Substitutions in an antibody Fv designed against a Francisella phage tail assembly protein

The binder covered a largely helical surface of a phage tail assembly protein from Francisella, where hydrophobic and charged side chains lay together beside an acidic loop near the C-terminus. All structures and effects described here came from computation, and none was measured experimentally.

Target: MNVEKIELRDEVELLDGKKTKTLELREPTRADLAAVHRVAKTDIAREDAMIIRLSGISQESLDNMPICDNNKVVYALEKMGAFDYDPKS

Starting Fv: VH: QVQLVESGGGLVQPGGSLRLSCAASGFDFSINKMSWVRQAPGKGLEWVSAITSEGDITYYADSVKGRFTISRDNSKNTLYLQMNSLRAEDTAVYYCARARGFLIQHSRFDVWGQGTLVTVSS VL: QSALTQPASVSGSPGQSITISCTGTSSDVDFGEFVSWYQQHPGKAPKLMIYGIDLRASGVSNRFSGSKSGNTASLTISGLQAGDEADYYCSSFSSSASQIVFGTGTKVEIK

The prefixes H: and L: mark the binder's heavy and light chains, and target residues have no prefix. Numbering is sequential along each chain. Each variant was made from and compared with the reference, the best design at that point.

Variant 1. H:D56E, in CDR-H2, was predicted to bind better than the starting Fv and became the reference. Aspartate had only grazed T42, whereas glutamate packed against it and hydrogen-bonded to the D43 backbone. The extra reach apparently outweighed the approach to the negative charge of D43.

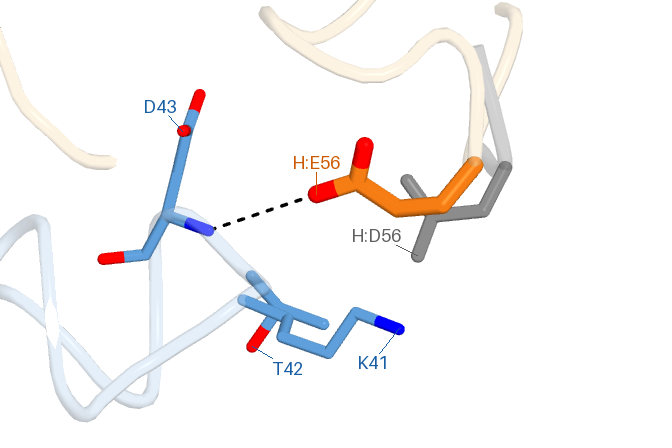
H:D56E beside K41, T42 and D43, with the old side chain gray, the new one orange and target residues blue. In every panel, a dashed line is a polar contact in that particular model; the description keeps to bonds found in a majority of the models.

Variant 2. L:L55Q, in CDR-L2, was computed to be strongly unfavorable and was discarded. Leucine had rested against Y75, E78 and K79. The variant could not be placed reliably, so the loss of hydrophobic packing was only a possible explanation.

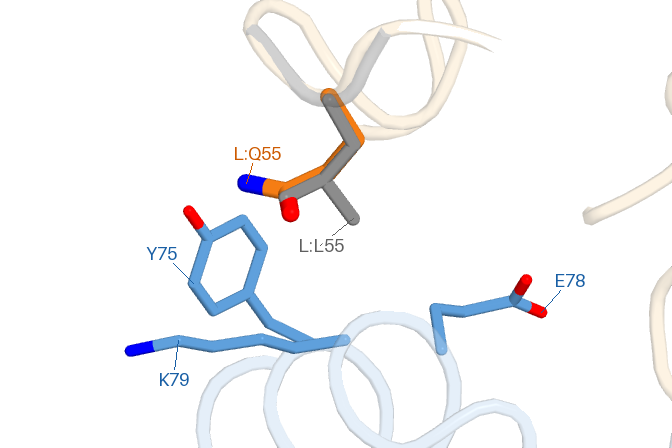
L:L55Q overlaid on the reference pose, with Y75, E78 and K79.

Variant 3. With H:I31H in CDR-H1 and H:T52R in CDR-H2, predicted affinity decreased sharply, and the reference stood. Isoleucine had contacted H37, and threonine D43. No dependable pose emerged, and the effects of the two substitutions could not be separated.

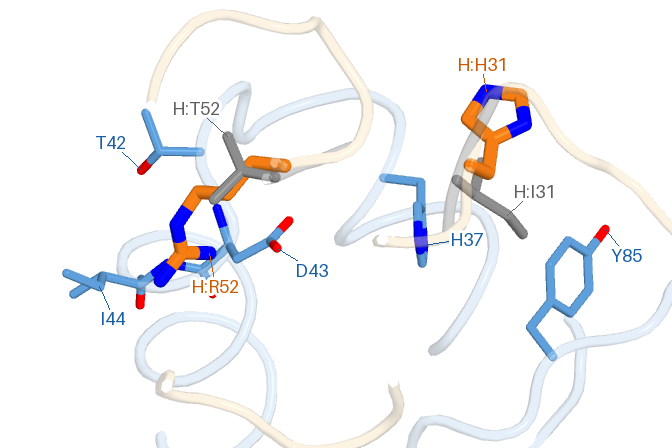
H:I31H and H:T52R overlaid on the reference pose, with H37, T42, D43, I44 and Y85.

Variant 4. L:D54T, in CDR-L2, was predicted to bind far worse and was dropped. Aspartate had both packed against Y75 and hydrogen-bonded to it. Neutral, branched threonine may have been unable to reproduce this, although the variant's placement was too uncertain to tell.

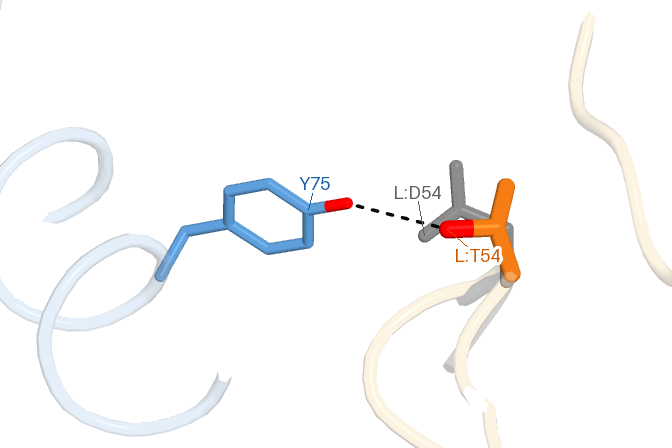
L:D54T beside Y75.

Variant 5. H:I31Y, combined with H:R108Y in CDR-H3, greatly improved the modelled interface, and both were carried forward. H:Y31 extended the packing from H37 to L33 and A34 and made a backbone hydrogen bond with H37. H:Y108 traded salt bridges with E78 and D84 for contact with F83. Nearby, H:R100 gained F83 packing and a D86 salt bridge, and H:F102 reached V36. Broader hydrophobic coverage plausibly helped, but neither tyrosine could be credited alone.

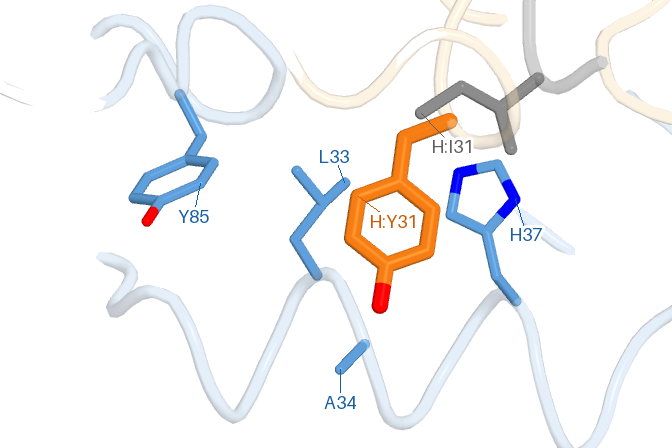
H:I31Y with L33, A34, H37 and Y85.

Variant 6. H:E54K, in CDR-H2, was expected to reduce affinity greatly and was not kept. Glutamate had formed a salt bridge with K41, while lysine lay against the positively charged R46, suggesting repulsion. Contacts with A34 and V36 and a hydrogen bond to N71 also disappeared.

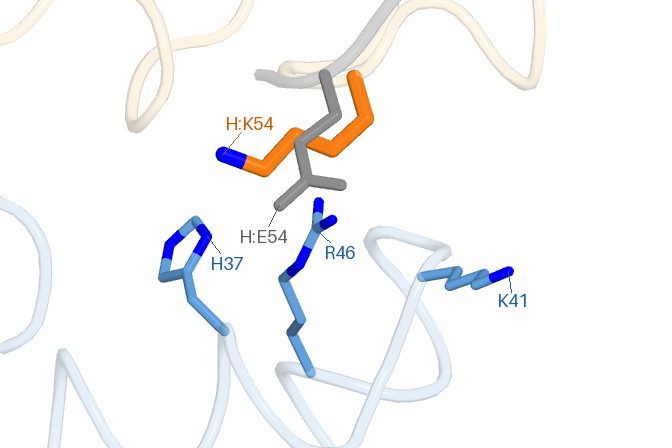
H:E54K with H37, K41 and R46.

Variant 7. H:S53A and H:E54R in CDR-H2, with L:E33D in CDR-L1, made the modelled interface deteriorate markedly, and none was retained. Alanine gave up serine's hydrogen bond to R46, and arginine replaced the K41 salt bridge with a positive charge near R46. L:D33 preserved the contacts with N71, but H:R98 and H:R100 lost their salt bridges to D86. Repulsion was again plausible, though not isolated.

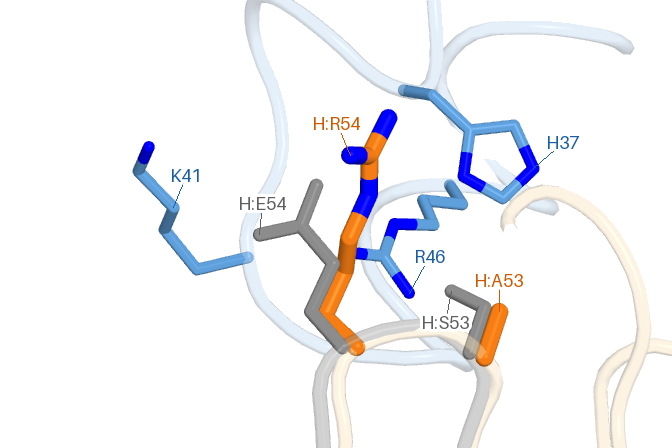
H:E54R and H:S53A with H37, K41 and R46.

Variant 8. H:R100W, in CDR-H3, was predicted to bind worse and was set aside. Tryptophan maintained packing against F83 and D84 and added Y85, but lacked arginine's salt bridges with D84 and D86 and its hydrogen bond to the F83 backbone. This acidic loop seemed to favor complementary charge over aromatic surface.

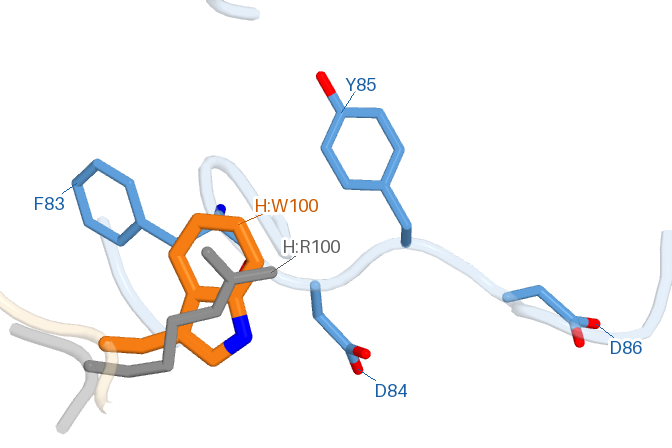
H:R100W with F83, D84, Y85 and D86.

Variant 9. H:D28I, in CDR-H1, increased predicted affinity and entered the reference. Aspartate had lain against Y85, whereas isoleucine met P87. A nonpolar side chain probably suited the proline ring and removed a negative charge beside the acidic loop. Elsewhere, H:E56 regained its T42 packing and D43 backbone bond, while L:E33 lost its hydrogen bond to N71.

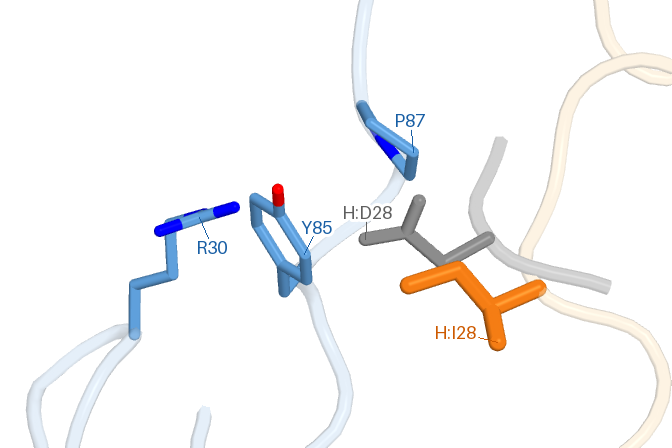
H:D28I with R30, Y85 and P87.

Variant 10. H:H106Q, in CDR-H3, left predicted affinity essentially unchanged, so histidine stayed. Both residues contacted V74. Glutamine added a hydrogen bond to E47, perhaps offset by the loss of the H:S53 bond to R46 and the H:F102 contact with V36.

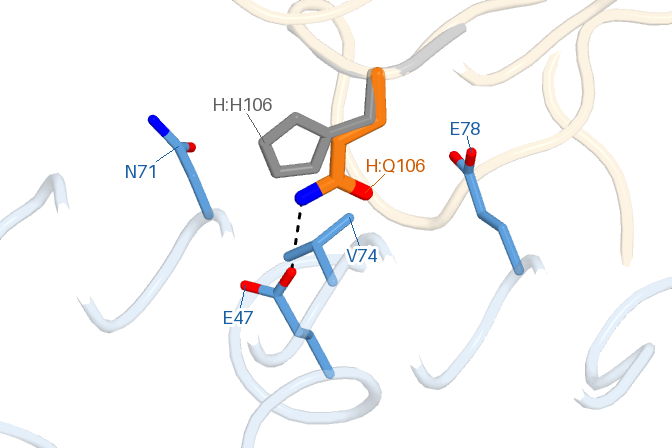
H:H106Q with E47, N71, V74 and E78.

Variant 11. H:Y31H was computed to be unfavorable, and tyrosine remained. Tyrosine had spanned L33 and H37, but histidine contacted only H37, suggesting that the larger ring covered this helix better. Packing of H:V2 against D86 and of H:E56 against T42 was also lost.

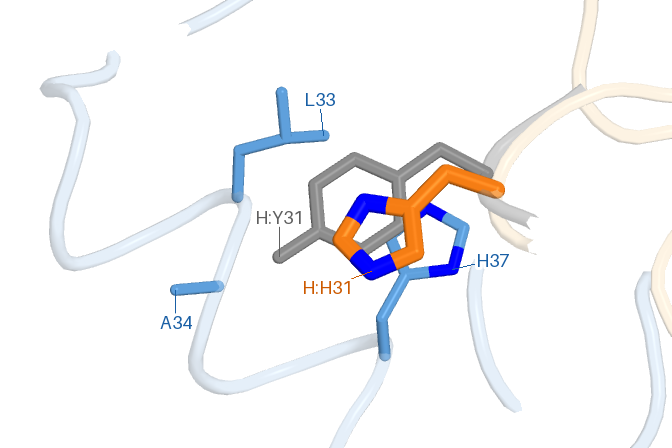
H:Y31H with L33, A34 and H37.

Variant 12. H:K33I, H:E54M and H:L103V, one in each heavy-chain CDR, were together expected to enhance affinity and were adopted. In the reference, H:K33 had only brushed D43, and H:E54 had only brushed R46. Isoleucine made no persistent target contact, methionine packed against K41, and valine kept leucine's contacts with D43, I44 and E47. H:R100 gained packing and a salt bridge with D84, and H:F102 reached L33. The benefit may have been partly indirect and could not be assigned to one substitution.

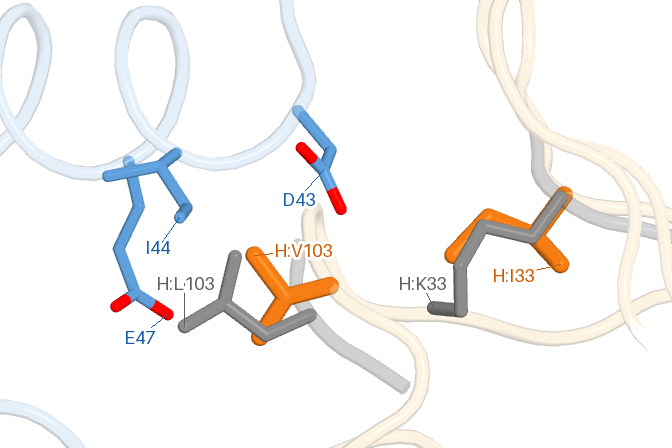
H:L103V and H:K33I with D43, I44 and E47.

Variant 13. With H:R98Y, in CDR-H3, the modelled interface deteriorated, and arginine was kept. Its salt bridge to D86 became a hydrogen bond, and neighboring packing against P87 and D84 was lost. New Y85 contacts from H:Y31 and H:N32 apparently did not compensate.

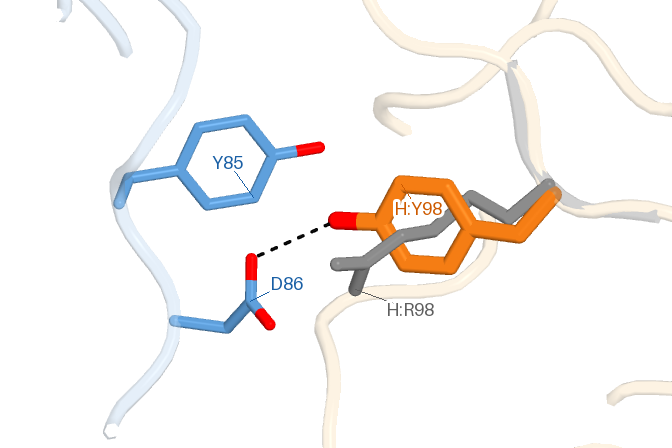
H:R98Y with Y85 and D86.

Variant 14. H:G26Y and H:Y31N in CDR-H1, with H:F102W in CDR-H3, were predicted to bind much worse and were discarded. H:Y26, like the glycine before it, scarcely met the target. H:N31 hydrogen-bonded to H37 but no longer reached L33, and H:W102 kept most of phenylalanine's contacts while exchanging V36 for D43. H:S53 gained hydrogen bonding to D43, but other packing against D43, Y85 and D86 was lost. Poorer hydrophobic fit was a possible cause, with no single substitution established as responsible.

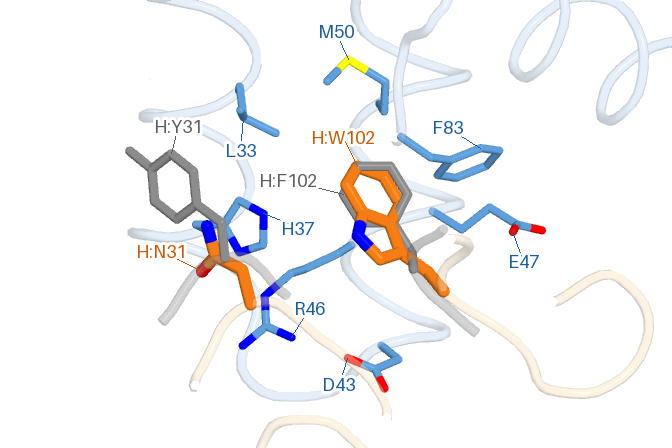
H:F102W and H:Y31N with L33, H37, D43, R46, E47, M50 and F83.

Variant 15. H:R100I with L:L55T caused a large decrease in predicted affinity, leaving the reference in place. Isoleucine still lay against F83 and D84 but lacked arginine's salt bridges and hydrogen bond. Threonine merely skimmed K79, where leucine had covered Y75, E78 and K79. Both losses probably contributed, given variants 2 and 8.

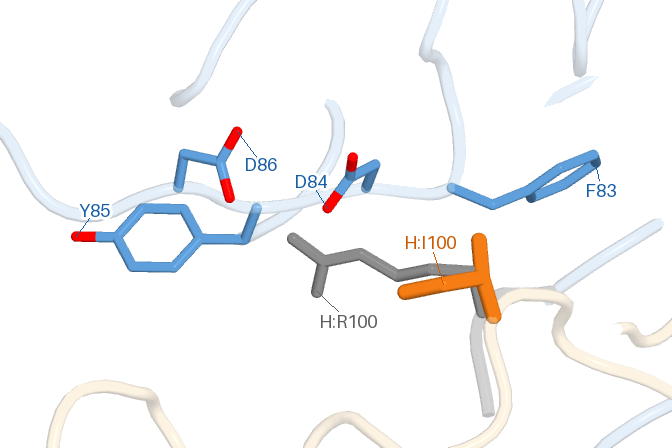
H:R100I with F83, D84, Y85 and D86.

The best design overall was variant 12, which carried H:D28I, H:I31Y, H:K33I, H:E54M, H:D56E, H:L103V and H:R108Y with an unchanged light chain. Its interface was modelled with confidence, and it was predicted to bind far better than the starting Fv.

Final Fv: VH: QVQLVESGGGLVQPGGSLRLSCAASGFIFSYNIMSWVRQAPGKGLEWVSAITSMGEITYYADSVKGRFTISRDNSKNTLYLQMNSLRAEDTAVYYCARARGFVIQHSYFDVWGQGTLVTVSS VL: QSALTQPASVSGSPGQSITISCTGTSSDVDFGEFVSWYQQHPGKAPKLMIYGIDLRASGVSNRFSGSKSGNTASLTISGLQAGDEADYYCSSFSSSASQIVFGTGTKVEIK

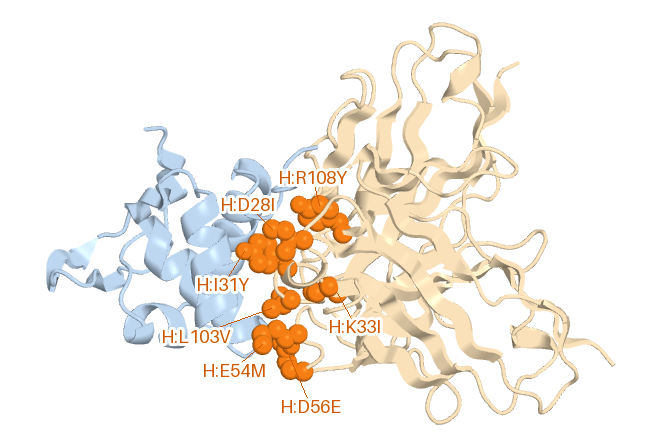
The final complex, with the target pale blue, the binder pale orange and side chains that differ from the start as orange spheres.

The predictions favored aromatic side chains against the target's helices, with H:Y31 across L33 and H37 and H:F102 among L33, V36, M50 and the adjacent F83. The acidic loop was best matched by arginines, H:R98 at D86 and H:R100 at D84 and D86, flanked by nonpolar H:I28 at Y85 and P87. Around T42, D43 and R46, the preferred design used the longer acid H:E56 and the hydroxyl of H:S53. At Y75, E78 and K79, it retained hydrogen-bonding L:D54 and hydrophobic L:L55. H:I33, H:M54, H:V103 and H:Y108 were supported only in combination. The predictions argued against positive charge at H:54, smaller polar residues at H:31, removing either arginine from the acidic loop, and the replacements tried at L:54 and L:55.